User: The target is a protein containing a tyrosine-specific protein phosphatase domain, from Synergistetes bacterium ADurb.BinA166, and the binder is a 66-residue minibinder.

Target sequence: MELALHSTSTADEVCKGLWMGGCPPPDFPVQQHFDCLVLTAREYQVPELFPRVRVVRVALNDDGSPMTKAEAVEAVRAAGRIIRWLNGGLKVLVTCFAGRNRSGLVTALVLCKGMGVSPDLAIGAIRAARGHEAFRNSYFETFLRAYCGRT

Starting binder: MKTKFEKEWEKLKKRFKKELEEFYKSPEYKKAKASGDGGDAAEELFLDLIFDRYQRGVKFLEKVQK

A model of the two together, with the target as the first chain:
Amino acid sequence: MELALHSTSTADEVCKGLWMGGCPPPDFPVQQHFDCLVLTAREYQVPELFPRVRVVRVALNDDGSPMTKAEAVEAVRAAGRIIRWLNGGLKVLVTCFAGRNRSGLVTALVLCKGMGVSPDLAIGAIRAARGHEAFRNSYFETFLRAYCGRT
Amino acid sequence: MKTKFEKEWEKLKKRFKKELEEFYKSPEYKKAKASGDGGDAAEELFLDLIFDRYQRGVKFLEKVQK
């Protein structure tokens, strides 16, 4: 499923209730479509712009540096929270700036941790929903594969 | 014939797999899992293992990109 956020930006459903997208514009009615919003871009941590939905913050960089341990812990904890929300029937939008890499890492962790799928299958599902340029950060891929432990 | 780098990477992957298998069998993990804290202690142990493996994987990633 696909939802237009902006004339040039979408949110896309990766699996039931789990959506990925770019940062919603301030005037986009997030609460009409989603129960929860996960902000994964460090530079866009403004939950006050979305007062009518439950907001979780995961402040990740996508600047060509390796993940810090704090970032890894935050991403995994957020994935656990998202899994509980999905099991409760809630709809969750996971966003970063472009809706490609940082939101992709958190979404992939949800798929692997919550559904037991392989990293290859999780990345494939994300790319099927968001396009071939999604999930292209090599440090995030390295972490995902270390986390899943199936190499 | 595999390169020296490829041989080292395969050894690292085998070690990751073995460490994970041993972690899930470990008394420390089983005790943490049974503790009744909602899994927090077990997750913390797992993340310590995972982040160490991640850092070793990053070293190999950066060697390939040189």

What does the site look like?

Expert: It combines a target loop, P66 to T68, with helical surfaces around K69 to R77 and Y139 to R150. Hydrophobic residues such as V73, V76, F143 and Y147 lie among charged ones, and the binder faces them with its third helix. In what follows, positions below 66 are the binder's and the rest are the target's. Computation, rather than measurement, supplies every structure and every verdict on whether a mutation helps, harms or preserves binding.

User: What do Q55L and G57T do to the starting binder?

Expert: The predicted effect is positive, and this becomes the working design. G57 only grazes the target's T142, whereas threonine has a side chain to rest against it. Position 55 makes no lasting contact either way. Binder Y54 gains a hydrogen bond to the Y139 backbone, L47 reaches F143, and L61 leaves S138 and Y139. Filling space beside T142 may help, though leucine could also steady the helix.

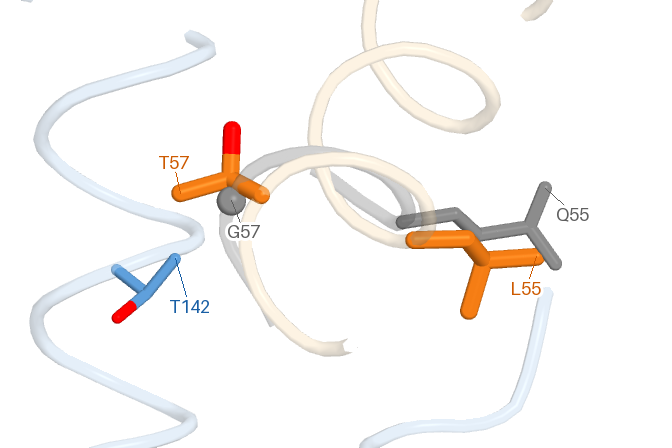
G57T and Q55L near T142, with old side chains in gray, new ones in orange and target residues in blue. Throughout, dashed lines are the polar contacts of just the one model drawn; some don't hold up in repeat predictions, and the text doesn't count them.

User: What about E44L with L47V?

Expert: The modelled interaction gets weaker. E44 loses its salt bridge to the target's R77, which leucine merely brushes. L47 spans V73, V76, F143 and Y147, but the shorter valine misses both aromatic rings. The binder's hydrogen bonds to Y139 also go. Either mutation could be responsible, and neither is kept.

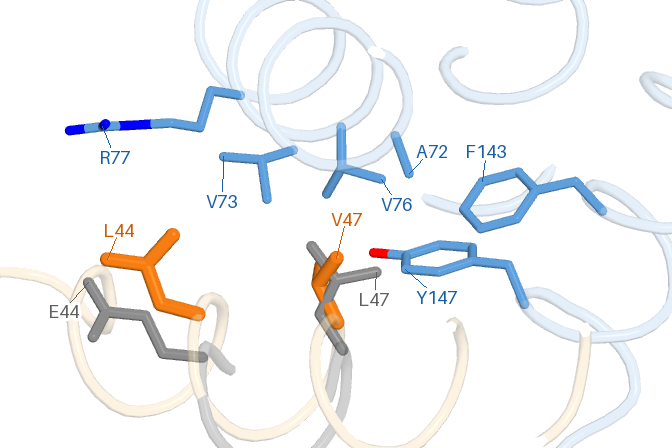
L47V and E44L with target residues A72, V73, V76, R77, F143 and Y147.

User: And L47V with F16Q?

Expert: This pair also has a negative predicted effect. Valine picks up the target's A72 but again loses F143 and Y147. Position 16, in the binder's first helix, stays off the target, so any cost of the polar glutamine is probably to the binder's own fold.

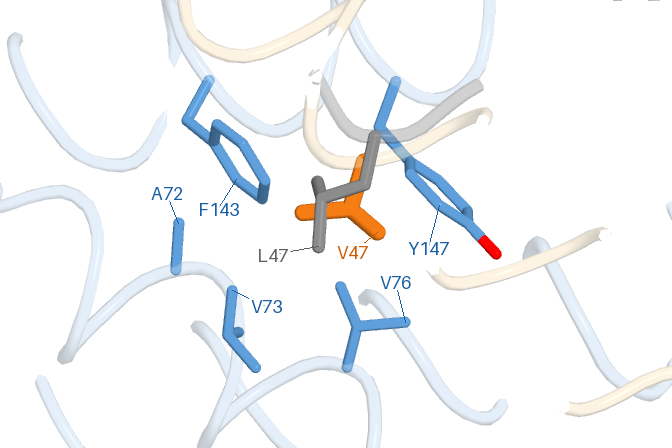
L47V beside target residues A72, V73, V76, F143 and Y147.

User: How does L47V fare with F51H?

Expert: The result is a weaker modelled interaction. Valine gives up the same aromatic contacts. F51 lies against the target's M67, T68, K69 and A72; histidine stays against T68 and K69 and hydrogen bonds to the backbone of M67 and K69. L47V is common to these setbacks, making it a suspect, while histidine's own effect is unresolved.

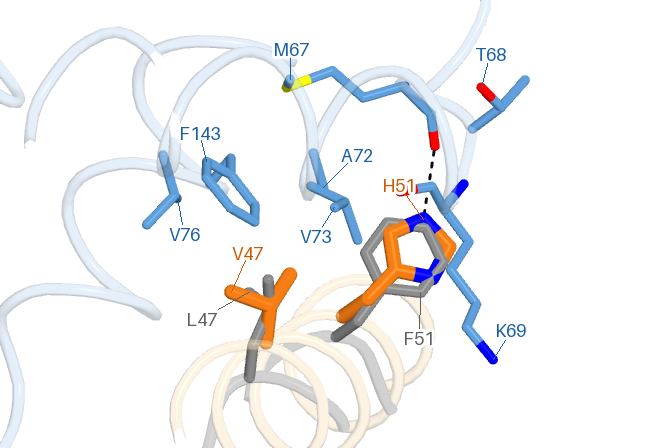
F51H and L47V with target residues M67, T68, K69, A72, V73, V76 and F143.

User: What happens with F46L and E62P?

Expert: The predicted effect is strongly negative, and the binder can no longer be placed reliably. In the working design, F46 leans on the target's Y147 and E62 hydrogen bonds to Y139. Leucine offers less surface, and proline tends to disrupt helices, so both are plausible causes.

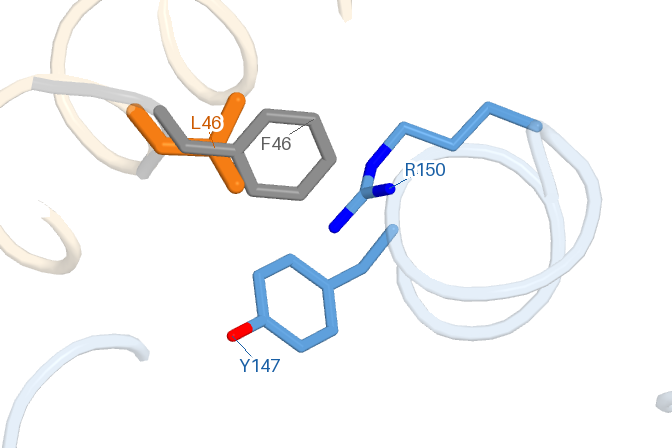
F46L near target residues Y147 and R150.

User: What does the trial of D48E and L61K show?

Expert: The modelled interaction gets stronger, and both mutations join the working design. Glutamate preserves D48's salt bridge to the target's K69, with more reach and a greater preference for helices. L61 hardly meets T142, whereas lysine hydrogen bonds to it. That bond may contribute, but the trial cannot divide the credit.

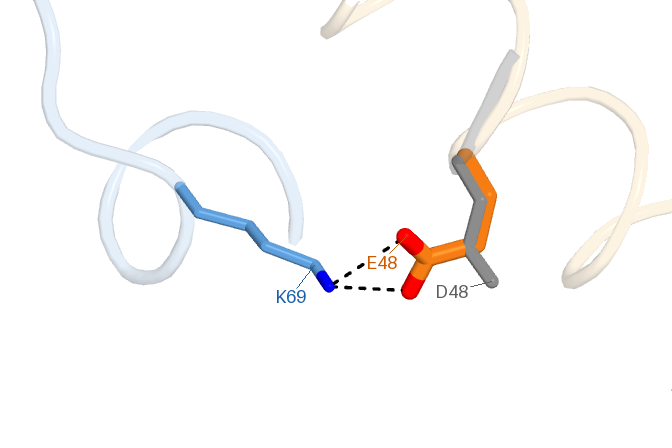
D48E beside the target's K69.

User: How about F16Q with E44L?

Expert: The predicted effect is negative. Neither position holds a contact with the target before or after; E44's bridge to R77 is absent from this working design's model. The contacts leave the result unexplained, though F16Q might again be unsettling the fold.

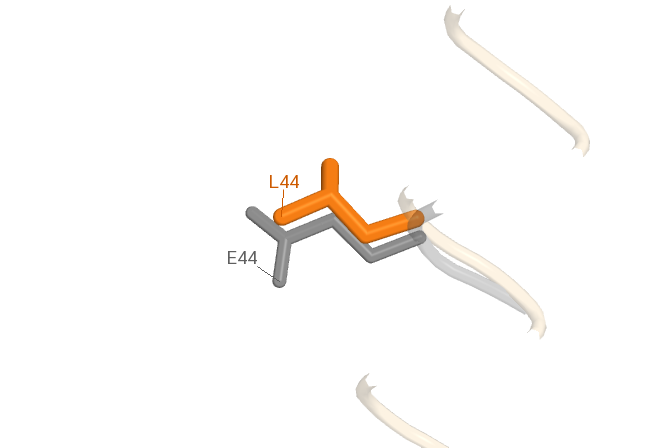
E44L, with no target residue close enough to be drawn.

User: What if F16Q and L47V go into this working design?

Expert: The modelled interaction weakens, as it does on the earlier background. Q16 stays away from the target, and V47 keeps V73 and V76 while losing F143 and Y147. Binder E44 regains its bridge to R77, which appears insufficient to compensate.

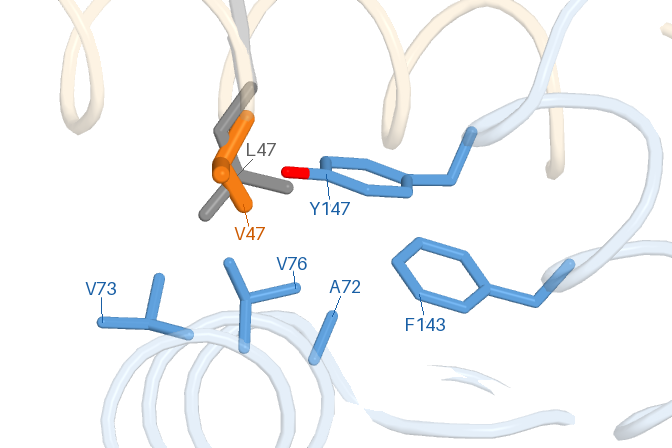
L47V among target residues A72, V73, V76, F143 and Y147.

User: What comes of R53Q and Y54A?

Expert: The modelled interaction gets much weaker, with no dependable binding arrangement. R53 ordinarily rests on the target's A146. Y54 hydrogen bonds to the M67 backbone and fits against M67, T142 and F143, linking loop and helix. Alanine removes both ring and hydroxyl, making it the likelier cause.

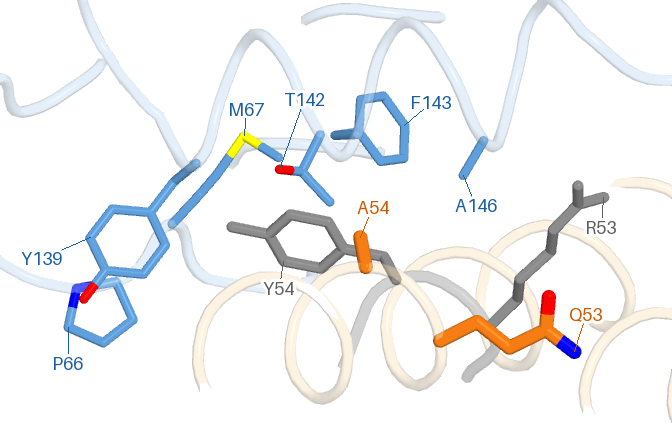
Y54A and R53Q with target residues P66, M67, Y139, T142, F143 and A146.

User: And I50K with K61Y?

Expert: A large negative effect is predicted, and the binder's position becomes uncertain. I50 sits against the target's A146 and Y147, where lysine would put a charge on a hydrophobic surface. Tyrosine also replaces the flexible lysine that bonds to T142. Either could spoil the fit.

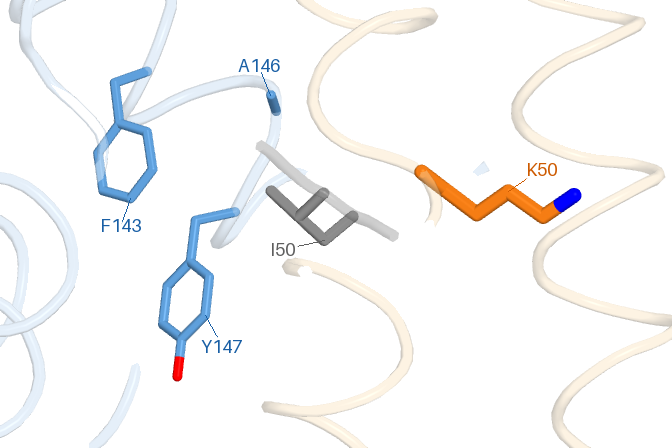
I50K near target residues F143, A146 and Y147, with the variant laid onto the earlier design's pose.

User: What do F51W and E62D do?

Expert: They make the modelled interaction much weaker. Tryptophan retains F51's contacts with the target's M67, T68, K69 and A72 and adds F143. The shorter aspartate loses E62's hydrogen bond to Y139, while salt bridges appear from binder D40 to R84 and E44 to R77. These contacts do not explain so large a drop, though the bulky ring might strain the fit.

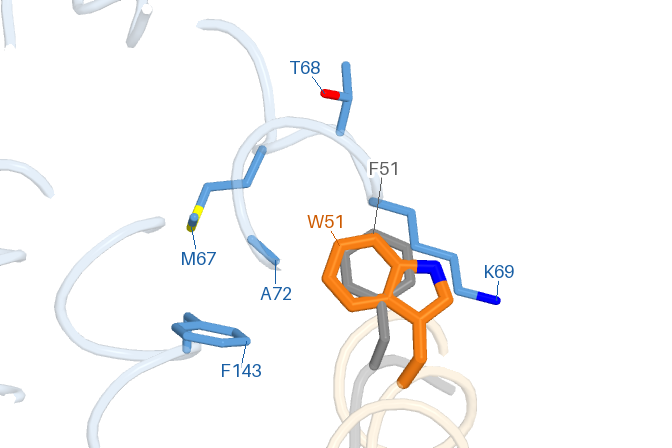
F51W with target residues M67, T68, K69, A72 and F143.

User: What about E43S and F46T?

Expert: Here the predicted effect is strongly negative, and no trustworthy complex emerges. Both original residues engage the target's Y147, E43 through a hydrogen bond and F46 through its ring. Serine and threonine may be too short to reach it, and both favor helices less.

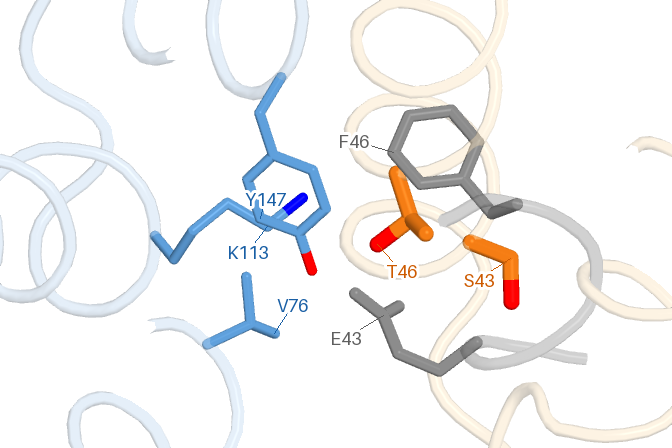
F46T and E43S near target residues V76, K113 and Y147, with the variant laid onto the earlier design's pose.

User: How do E48D and Y54Q fare?

Expert: The modelled interaction becomes far weaker, and the binder has no well-defined placement. Aspartate at 48 already bridges to the target's K69 in the starting design, so suspicion falls on Y54Q. Glutamine can hydrogen bond, but lacks the broad ring that covers M67, T142 and F143.

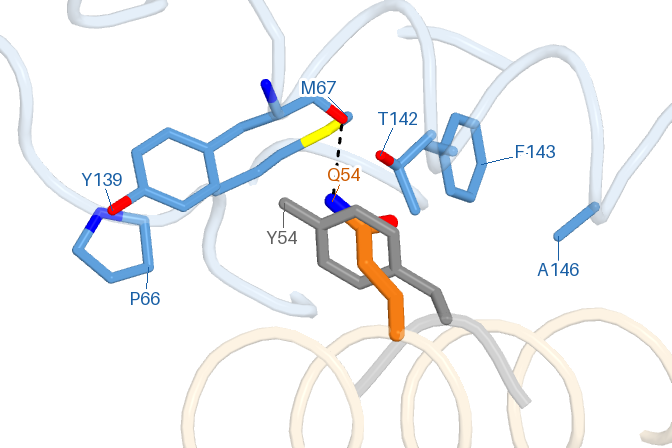
Y54Q with target residues P66, M67, Y139, T142, F143 and A146.

User: What happens with K17R and F46M?

Expert: The predicted effect is positive, so both are carried forward. Position 17 has no regular target partner. Flexible methionine keeps F46's contact with the target's Y147 and extends to R150. Binder I50 also meets R150, and Y24 hydrogen bonds to its backbone. These gains may outweigh the loss of L47's contact with F143 and E62's bond to Y139, although K17R could contribute indirectly.

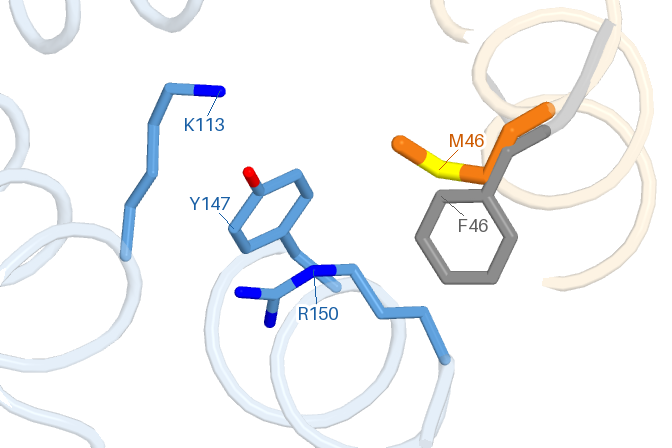
F46M with target residues K113, Y147 and R150.

User: And E48Q with I50L?

Expert: The modelled interaction weakens sharply, leaving the docking uncertain. Glutamine removes the charge that pairs with the target's K69. Leucine is hydrophobic like isoleucine but branches farther out, which may suit A146, Y147 and R150 poorly. The two effects cannot be separated.

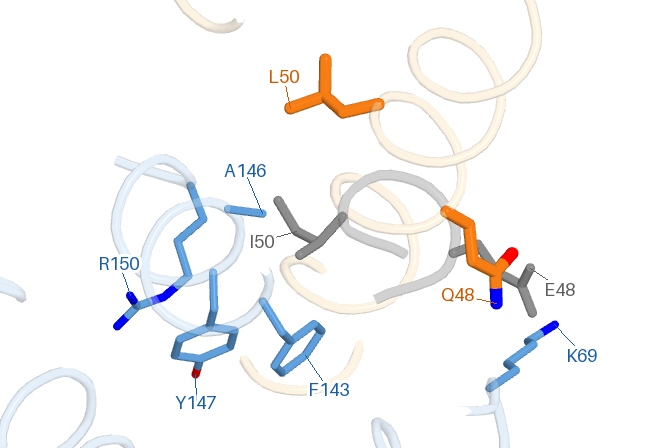
I50L and E48Q near target residues K69, F143, A146, Y147 and R150, with the variant laid onto the earlier design's pose.

User: What does F51H do alongside R53M?

Expert: The modelled interaction gets stronger, and this becomes the working design. Histidine again trades nonpolar contact with the target's M67 and A72 for hydrogen bonds to the M67 and K69 backbone. R53 only skims G149, and methionine stays clear of the target. Y54 regains its bond to the Y139 backbone, while M46 leaves Y147. Histidine's polar ring appears to suit this loop edge, which points to L47V in the earlier pairing, though the background differs and R53M may help.

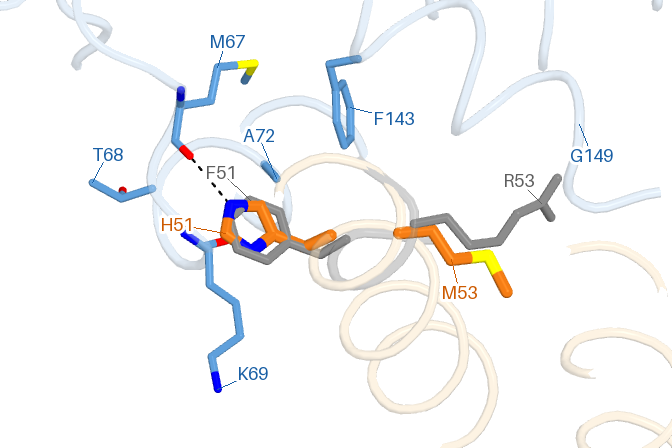
F51H and R53M with target residues M67, T68, K69, A72, F143 and G149.

User: What about L47Q and K61E?

Expert: Their predicted effect is strongly negative, with no credible placement of the binder. Glutamine would put a polar amide where L47 covers the target's V73, V76 and Y147, a likely mismatch. Glutamate reverses the charge of the residue bonding to T142 and may add to the cost.

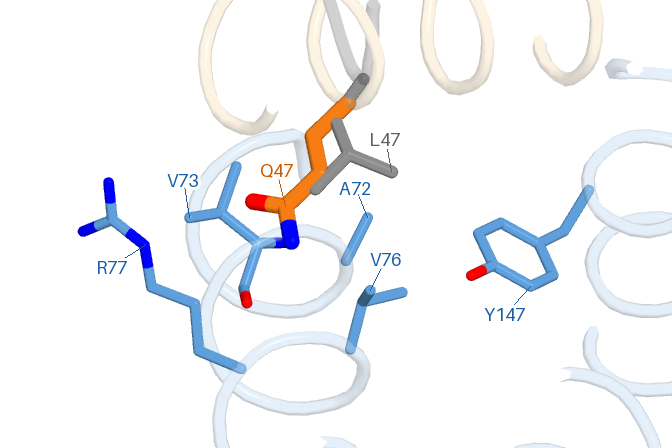
L47Q near target residues A72, V73, V76, R77 and Y147, with the variant laid onto the earlier design's pose.

User: How does K11A with E44L turn out?

Expert: The predicted effect is about neutral, and the working design stays. Position 11 is off the interface. L44 exchanges the salt bridge to the target's R77 for nonpolar contact with V73. The bridge therefore looks dispensable here, suggesting that E44L's earlier partners may account for those losses.

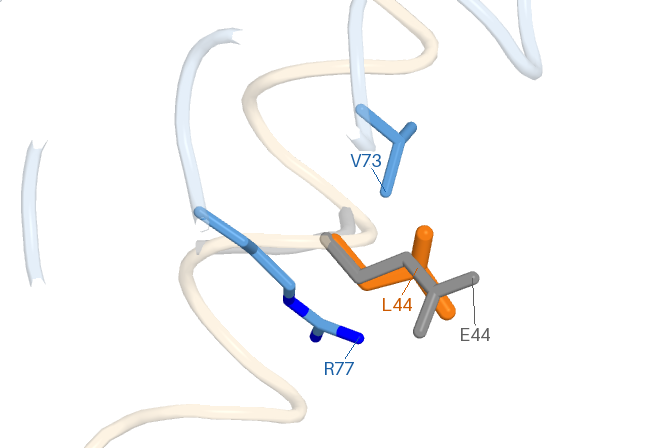
E44L beside target residues V73 and R77.

User: And I50V with K61D?

Expert: The modelled interaction is essentially unchanged, and neither mutation is kept. Valine holds the target's A146 and Y147 but loses R150, while aspartate gives up the hydrogen bond to T142. Valine shares isoleucine's branching near the backbone, which may preserve the fit. An acid is tolerated at 61 here, further implicating L47Q in the pairing with K61E.

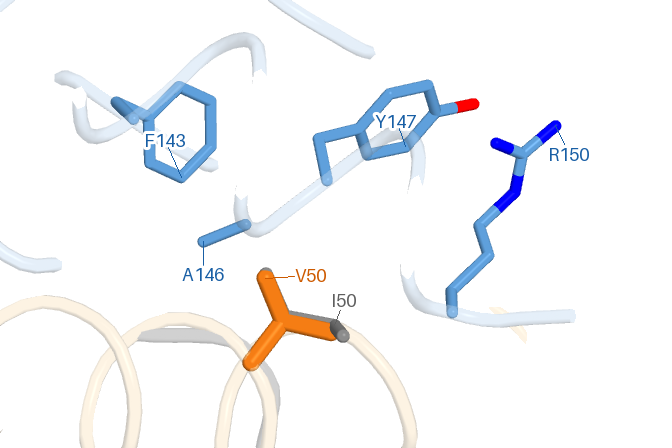
I50V with target residues F143, A146, Y147 and R150.

User: Which design is best overall?

Expert: It is the working design carrying K17R, F46M, D48E, F51H, R53M, Q55L, G57T and L61K. Its modelled interaction is far stronger than the starting binder's, and its interface is predicted with confidence.

Final binder: MKTKFEKEWEKLKKRFRKELEEFYKSPEYKKAKASGDGGDAAEELMLELIHDMYLRTVKFKEKVQK

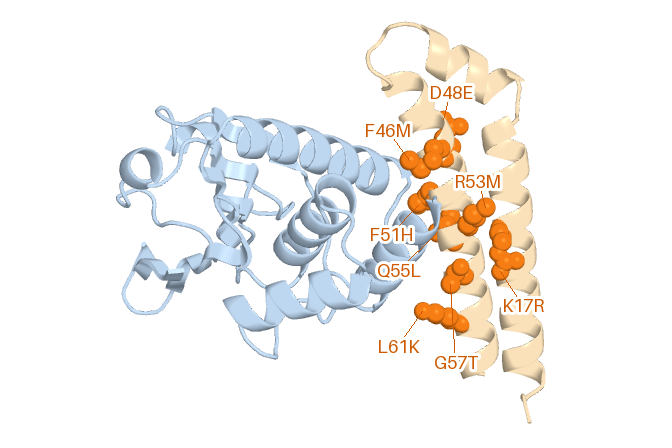
The final complex, with the target in pale blue, the binder in pale orange and side chains that differ from the start as orange spheres.

User: What does this target want from a binder?

Expert: Because the mutations come in pairs, individual preferences are inferences. The predictions favor a helix with leucine at 47 covering the target's V73, V76 and Y147, isoleucine or valine at 50 against A146 and Y147, and tyrosine at 54 joining M67 to the Y139, T142 and F143 surface.

Around that center, they favor methionine at 46 reaching R150, histidine at 51 bonding to the M67 and K69 backbone, and threonine at 57 against T142. An acid at 48, near K69, is present in every improved design. Lysine at 61 and glutamate at 44 make polar contacts but appear replaceable.

The predictions argue against shortening L47, making 47 or 50 polar, and removing the ring at 54. Leucine at 50, tryptophan at 51, leucine or threonine at 46, proline at 62 and glutamine at 16 also call for caution, since each appears only in designs with weaker predicted binding.